Designing a minibinder against a glyoxalase-like domain-containing protein

Target, glyoxalase-like domain-containing protein: MASLHSLSITFDCLDVETQSLFWAELLGAEIDDGANEFVASIGGIHSGESPTPGMLFLKVDDHVETKNPLHIDLDDPHYPADVDRAIALGATKVGSFDEFGIEWTTLRDPEGYVFDIGRRKQN

Starting binder: SEEEERRKRERLLERARSFLRERYGEEPVIVGRKGEEGLLVQVEVDGHRYNVAFMGDKAFLYPLDPYGRPRPYEFSLN

Computed backbone of the complex, before any changes:
Amino acid sequence: MASLHSLSITFDCLDVETQSLFWAELLGAEIDDGANEFVASIGGIHSGESPTPGMLFLKVDDHVETKNPLHIDLDDPHYPADVDRAIALGATKVGSFDEFGIEWTTLRDPEGYVFDIGRRKQN
Amino acid sequence: SEEEERRKRERLLERARSFLRERYGEEPVIVGRKGEEGLLVQVEVDGHRYNVAFMGDKAFLYPLDPYGRPRPYEFSLN
């Protein structure tokens, strides 16, 4: 049984409008209400037959110095047990964090791509 | 209305600043605002830079550190 059940991709963007429109049109998805030059999101097509991951586009000042302009975030109601499972499968732990009511661990996959596994804490 | 939207953004900004104040033990300083309606606010605390981006009734607080970047923190009004 799968304990990880959502995927969200966060883009660091110099041009939020260009990036968000590109991905929305390519994937056949709608940009969520409230989008502007600094932030946009696509909620994902998780209720249809062709699920699309959620996407968040955030304005940054300079991505020339950024080595990781893209993050995969996995929402895990069984956190932290799946972190150990990911490591056993070949991931490498970068660090763990507990902030903003969210706890998560940043990892690298076997080829070095960065992703997060985490959980929003209950009130 | 535009005034109602500004009040919502001020409430969201104060929540983000309060979070940073608690984390770092010092008052975050607003170091910039971008856009005609101030939809991006730049904040600095303890030498760390953060953006607060406003989208409707939500705000996203995120650091500008390129390594080990944590998830954006989302604030919502109801």

All structures and binding effects here are computed predictions, not experimental measurements.

1. What do the binder mutations p.Pro70Gln and p.Glu74Met do? Result: Computed binding goes up, and both are kept. Loop position 70 makes no lasting contact either way. On strand 5, Met74 rests against target His46, which glutamate does not engage, so nonpolar packing may contribute.

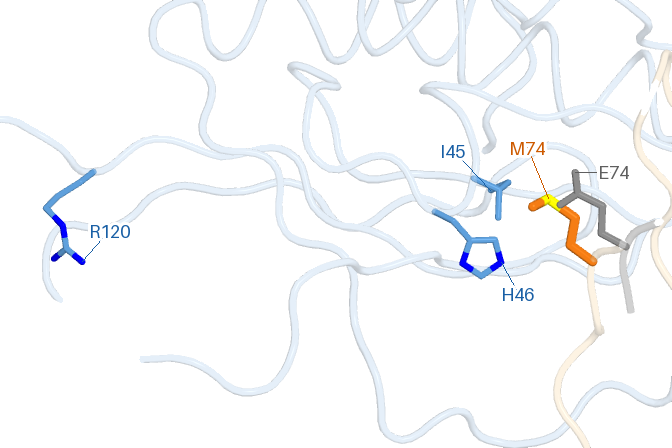
p.Glu74Met near target Ile45, His46 and Arg120, with the old side chain gray, the new one orange and target residues blue. Each close-up shows one of several predicted models, with close polar atoms joined by dashes; some don't hold up in repeat predictions, and the text doesn't count them.

2. Do p.Glu22Arg and p.Arg71Lys make a difference? Result: Predicted binding is about the same, and neither is kept. Position 22 on helix 1 and loop position 71 have no stable target partner before or after.

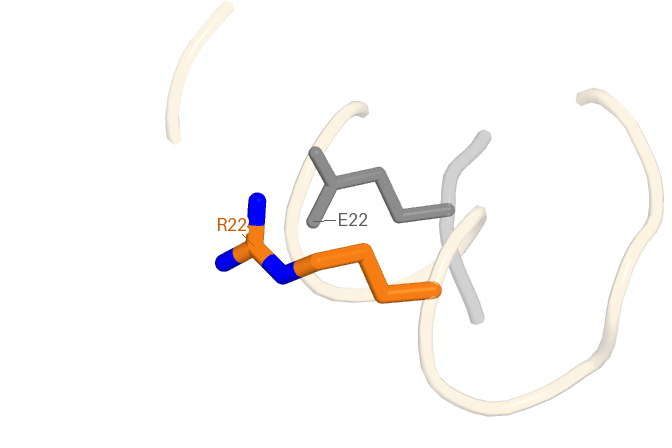
p.Glu22Arg, with no target residue close enough to draw.

3. What follows from p.Ala53Gly and p.Met55Gly? Result: Computed binding goes down sharply, and both are dropped. On strand 3, Ala53 touches target Val39, and Met55 covers target Gly34, Ala35, Val39 and Ala40. With glycines, no reliable binding arrangement emerges, perhaps because they remove this packing and loosen the strand.

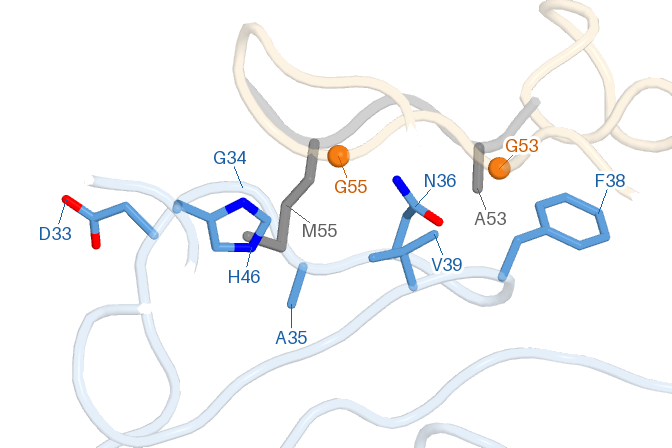
p.Met55Gly and p.Ala53Gly near target Gly34, Ala35 and Val39.

4. How do p.Phe19Met and p.Tyr73Ile fare? Result: They are predicted to improve binding and are carried forward. Neither old ring holds a contact, whereas Met19 on helix 1 meets target Phe100, and Ile73 on strand 5 meets target Phe100 and Ile102. Binder Leu20 joins this hydrophobic patch, and Arg23 gains a salt bridge to target Glu99.

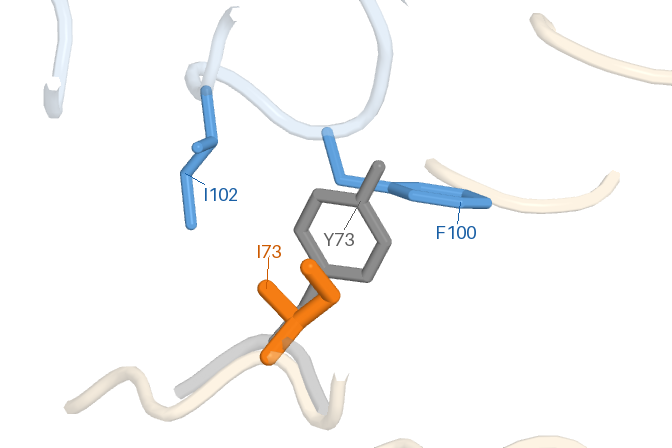
p.Tyr73Ile near target Phe100 and Ile102, with the old binder overlaid on the new pose.

5. What about p.Leu39Ser, p.Asn51Gln, p.Asp65Val and p.Arg71Leu? Result: The set greatly underperforms in silico and is dropped. In the best design so far, Arg71 now forms salt bridges with target Asp73 and Asp75; leucine keeps the packing but cannot pair charges. The small Ser39 on strand 2 also loses target Asn36. Both losses may matter, while Gln51 retains its hydrogen bond and position 65 stays peripheral.

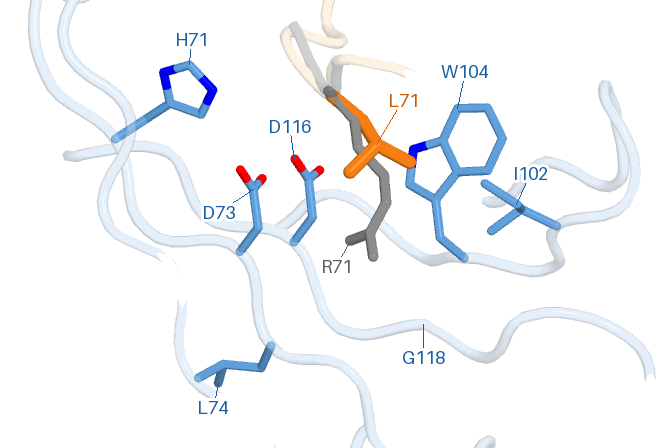
p.Arg71Leu near target Asp73, Ile102 and Trp104.

6. What happens with p.Asp65Ser and p.Arg71Lys? Result: They are predicted to impair binding and are set aside. Loop position 65 still grazes target Val64, but Lys71 trades arginine's salt bridges and packing for a hydrogen bond to target Ser8. The binder shifts, and helix 1 loses packing against target Glu99 and Phe100.

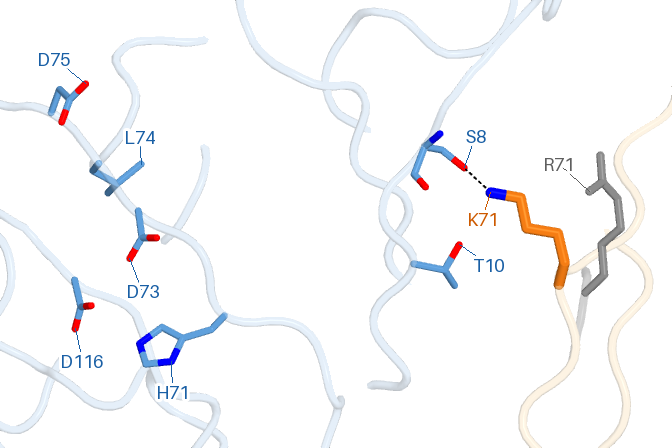
p.Arg71Lys near target Ser8, Asp73 and Asp75.

7. How do p.Leu39Met, p.Tyr50Lys, p.Gln70Glu and p.Arg71Met perform? Result: Computed binding falls steeply, so none is kept. Gln70 by now lies against target Lys67 and His71 and hydrogen-bonds to the backbone of target Asn68. Glu70 and Met71 both disengage, plausibly because a more negative loop suits the nearby target aspartates poorly. Met39 preserves leucine's contacts, and Lys50 loses a faint touch on target Phe100.

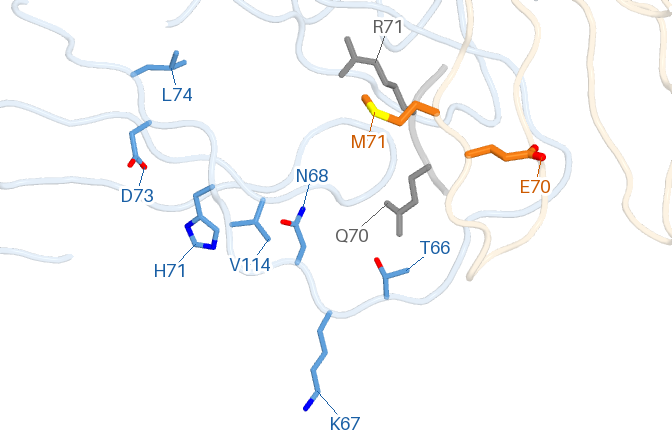
p.Arg71Met and p.Gln70Glu near target Lys67, Asn68, His71 and Asp73.

8. What comes of p.Leu20His, p.Lys34Leu, p.Phe54Leu and p.Asp65Ala? Result: They are predicted to diminish binding greatly and are discarded. Beforehand, Leu20 touches target Phe100, Lys34 touches target Phe38, and the Phe54 backbone hydrogen-bonds to target Asn36. Afterward, the binder cannot be placed reliably, leaving the cause unresolved.

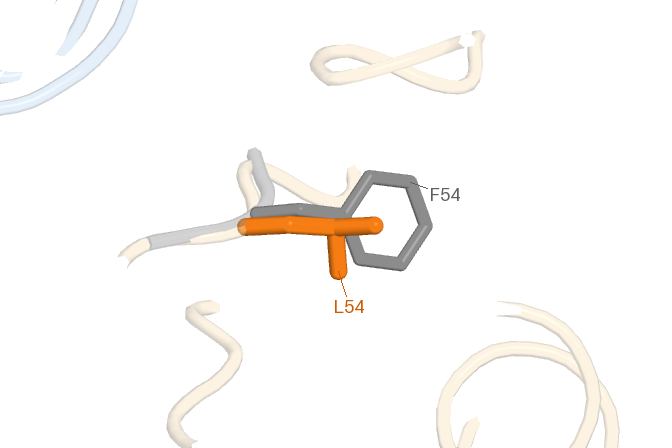
p.Phe54Leu, with no target residue within drawing range.

9. What do p.Glu22Arg, p.Tyr67Asp, p.Arg69Asp and p.Arg71Lys do together? Result: They outperform the best design so far in silico and are adopted. In the loop, Asp69 exchanges a salt bridge to target Glu99 for a hydrogen bond to target Thr106, despite the like charge of nearby target Asp116. Lys71 pairs with target Asp73 and lies against target Trp104 and Asp116, perhaps easing that repulsion. Arg22 brushes target Phe100, and position 67 stays free.

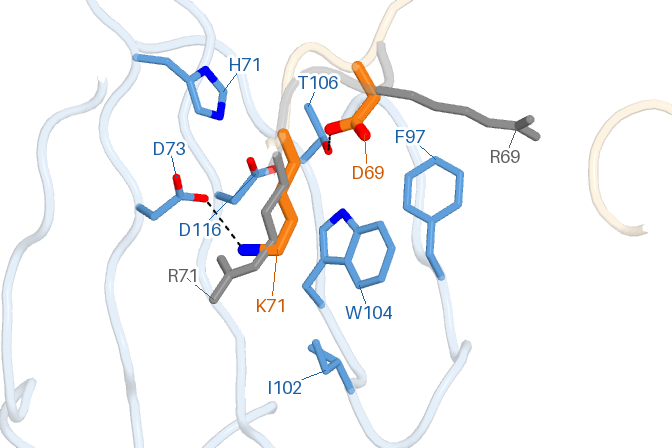
p.Arg71Lys and p.Arg69Asp near target Asp73, Trp104, Thr106 and Asp116.

10. What is the effect of p.Arg23His, p.Pro63Phe, p.Gln70Lys and p.Met74Thr? Result: Predicted binding drops heavily, and all are rejected. Phe63 on strand 4 loses the backbone hydrogen bond to target Lys67, and Lys70 leaves glutamine's site, possibly repelled by that same lysine. In the shifted complex, His23 meets target Glu99 and Phe100, while Thr74 only skims target Arg120.

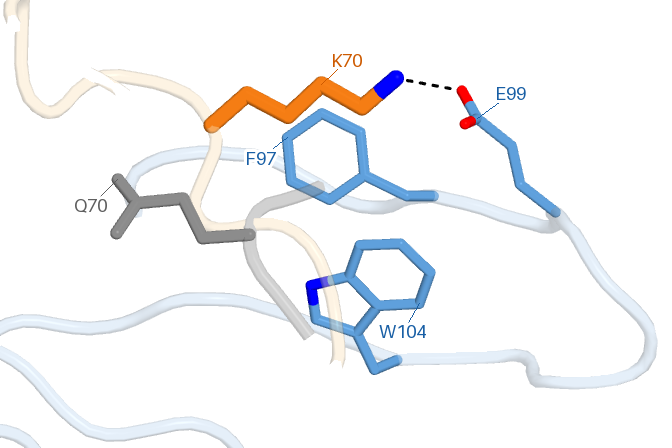
p.Gln70Lys near target Phe97, Glu99 and Trp104, with the old binder overlaid on the new pose.

11. How about p.Arg15Met, p.Gly32Ala and p.Asp65Ser? Result: Computed binding goes down, and the set is dropped. Positions 15 and 32 stay off the target, and position 65 moves its glancing contact from target Val64 to Lys67. The cost may be indirect, as binder Asp69 and Gln70 lose hydrogen bonds to target Thr106 and Asn68.

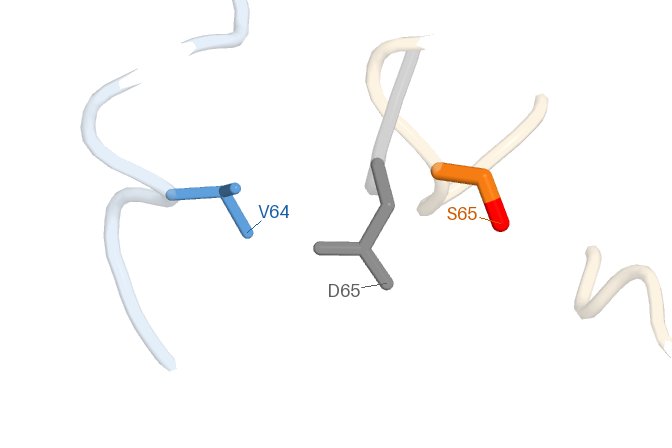
p.Asp65Ser near target Val64.

12. Where do p.Met19Phe, p.Asn51Ala, p.Pro63Ser and p.Gln70Asp lead? Result: They underperform by a wide margin in silico and are not kept. The binder moves and all four positions disengage, giving up packing against target Phe100 and hydrogen bonds to target Lys59, Lys67 and Asn68. No single loss can be blamed.

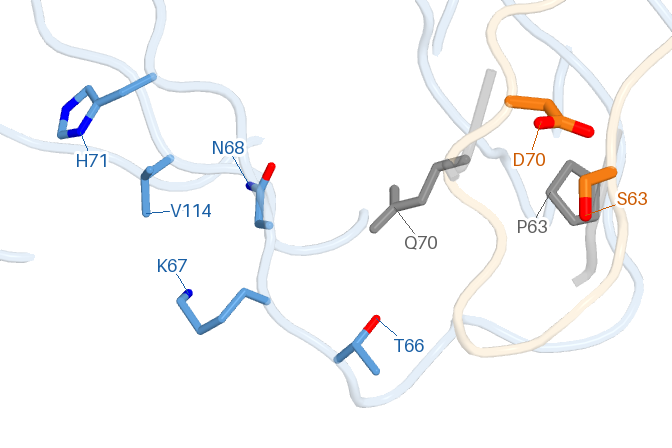
p.Gln70Asp and p.Pro63Ser near target Lys67, Asn68 and His71.

13. What changes with p.Ala53Ile and p.Phe60Leu? Result: The pair is predicted to impair binding severely and is discarded. Ile53 adds contact with target Phe38, while Leu60 on strand 4 no longer reaches target Val39. The binder shifts and loses its hydrogen bonds to target Lys59, suggesting that shape matters here as well as hydrophobicity.

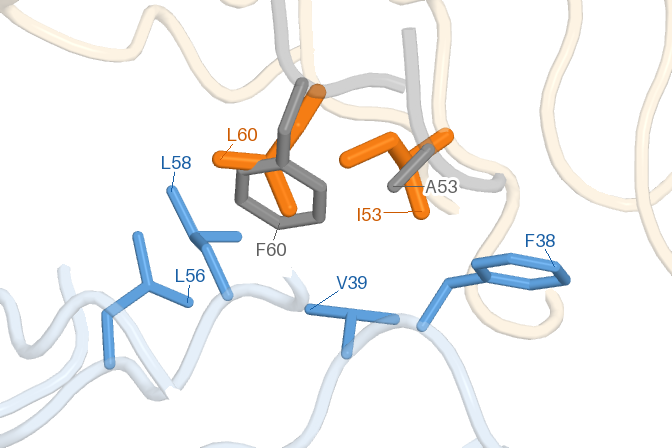
p.Phe60Leu and p.Ala53Ile near target Phe38, Val39, Leu56 and Leu58.

14. How does the design respond to p.Phe54Tyr and p.Tyr62Arg? Result: Computed binding goes far down, and neither is retained. Tyr54 keeps the backbone bond to target Asn36. Arg62 on strand 4 gains a salt bridge to target Asp12, but it and binder Asn51 lose their bonds to the target Lys59 backbone, apparently a poor exchange.

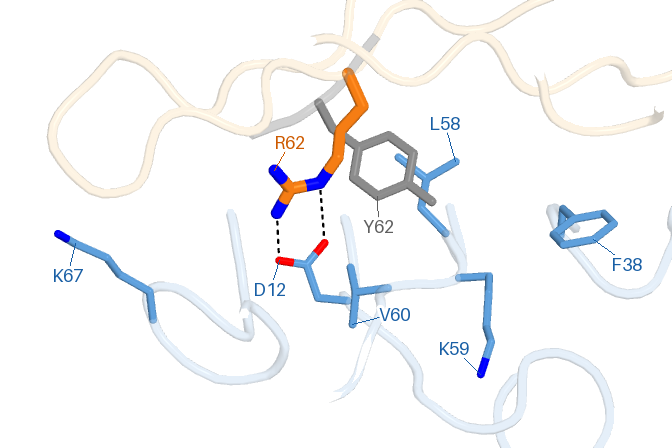
p.Tyr62Arg near target Asp12, Leu58 and Lys59.

15. What do p.Asn51Ala and p.Lys71Arg bring? Result: They are predicted to diminish binding and are left behind. On strand 3, alanine lacks the amide that bonds to the target Lys59 backbone. Arg71 keeps lysine's packing but not its salt bridge to target Asp73. Either loss could be responsible.

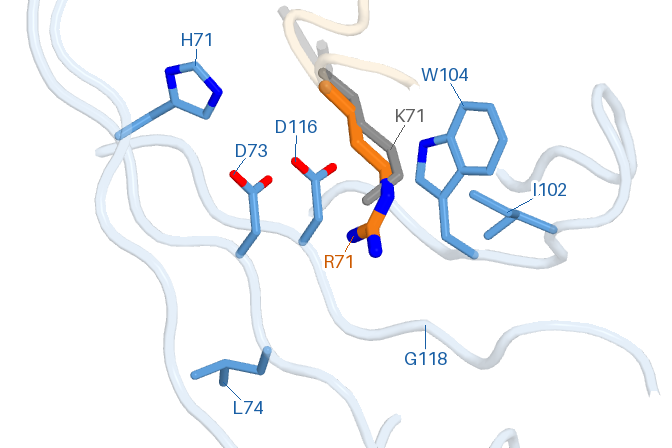
p.Lys71Arg near target Asp73, Trp104 and Asp116.

16. How do p.Gly35Glu, p.Asp65Val and p.Lys71Leu fare? Result: Predicted binding is much weaker, so all are dropped. No dependable complex emerges. Leucine cannot replace lysine's salt bridge to target Asp73, and Glu35 puts an acid in a loop that bordered target Glu37; both may contribute.

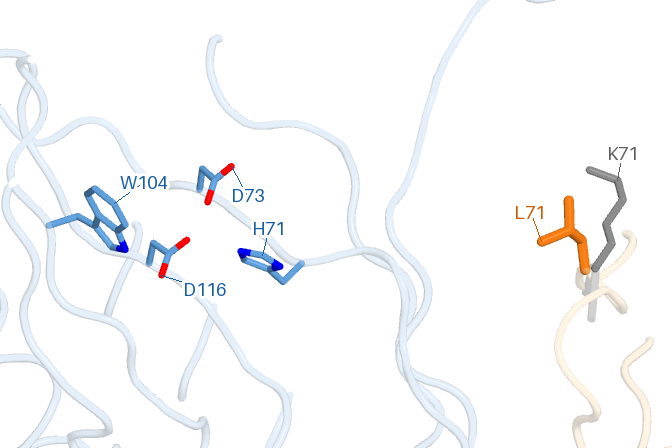
p.Lys71Leu near target Asp73, Trp104 and Asp116.

17. What happens with p.Arg15Met, p.Arg17Leu and p.Ile30Val? Result: They are predicted to boost binding and are kept. Met15 on helix 1 now grazes target Phe100, positions 17 and 30 remain out of contact, and binder Met74 regains target His46. These small changes do not clearly explain the gain.

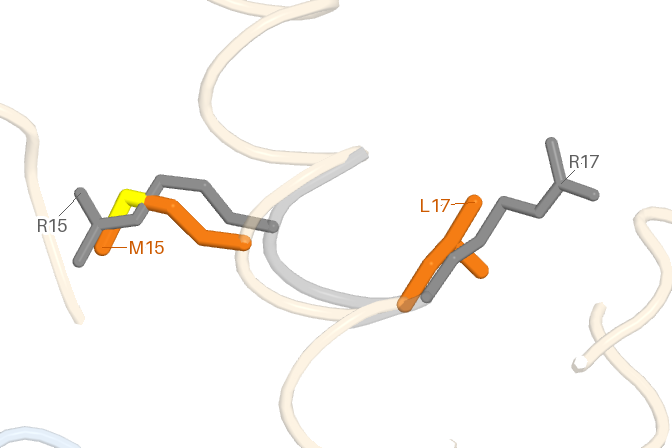
p.Arg15Met and p.Arg17Leu, with no target residue near enough to show.

18. What follows from p.Leu39Met, p.Leu40Ile, p.Phe60Tyr and p.Tyr62Asn? Result: The set underperforms in silico and is not adopted. Positions 39, 40 and 60 keep their partners. The shorter Asn62 hydrogen-bonds to target Asp12 and Lys67 instead of Lys59, and binder Met55 loses some packing, either of which may explain the decline.

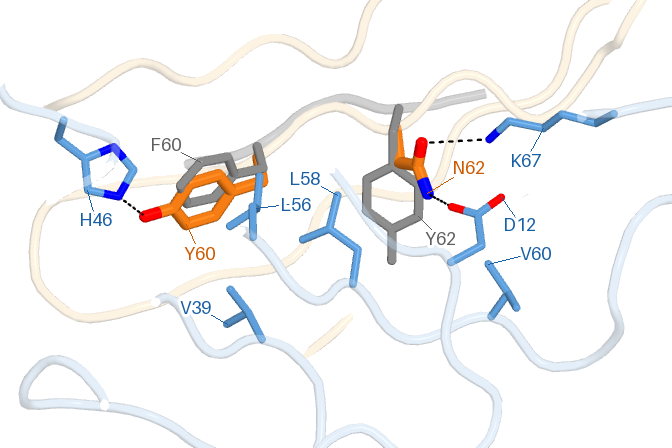
p.Tyr62Asn and p.Phe60Tyr near target Asp12, Val39, Leu58 and Lys67.

The best design overall comes from trial 17. It far outperforms the start in silico, and its interface is predicted with confidence.

Final binder: SEEEERRKRERLLEMALSMLRRRYGEEPVVVGRKGEEGLLVQVEVDGHRYNVAFMGDKAFLYPLDPDGDQKPIMFSLN

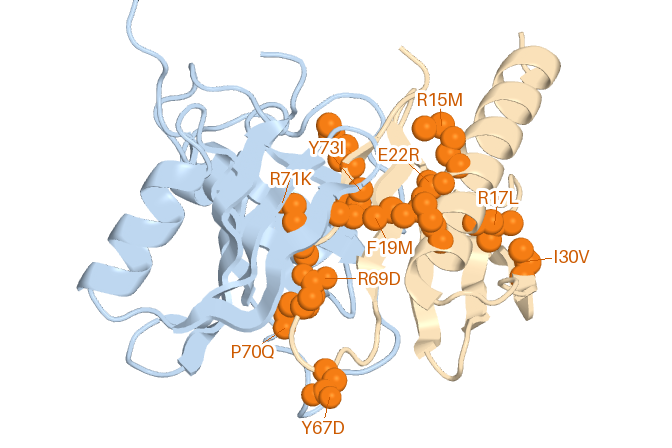
The final complex, with the target pale blue, the binder pale orange and side chains that differ from the start as orange spheres.

The predictions favor a closely fitted nonpolar sheet on the binder: Leu39 and Leu40 against target Phe38, with small Ala53, long Met55 and aromatic Phe60 around target Val39. They also favor hydrogen bonds from Asn51 and Tyr62 to the target Lys59 backbone, from the Pro63 backbone to target Lys67, and from the neutral amide of Gln70 to the target Asn68 backbone.

Binder position 71 appears to need a positive charge facing target Asp73, with the choice of lysine or arginine depending on its neighbors. Nonpolar Met19, Ile73 and Met74 extend the interface to target Phe100, Trp104 and His46, respectively.

The predictions argue against glycines at binder positions 53 and 55, reshaping the 53 and 60 pair, a charge at 70, an uncharged residue at 71, and trading away the bonds to target Lys59. Because the mutations come in groups, each single-position preference remains an inference.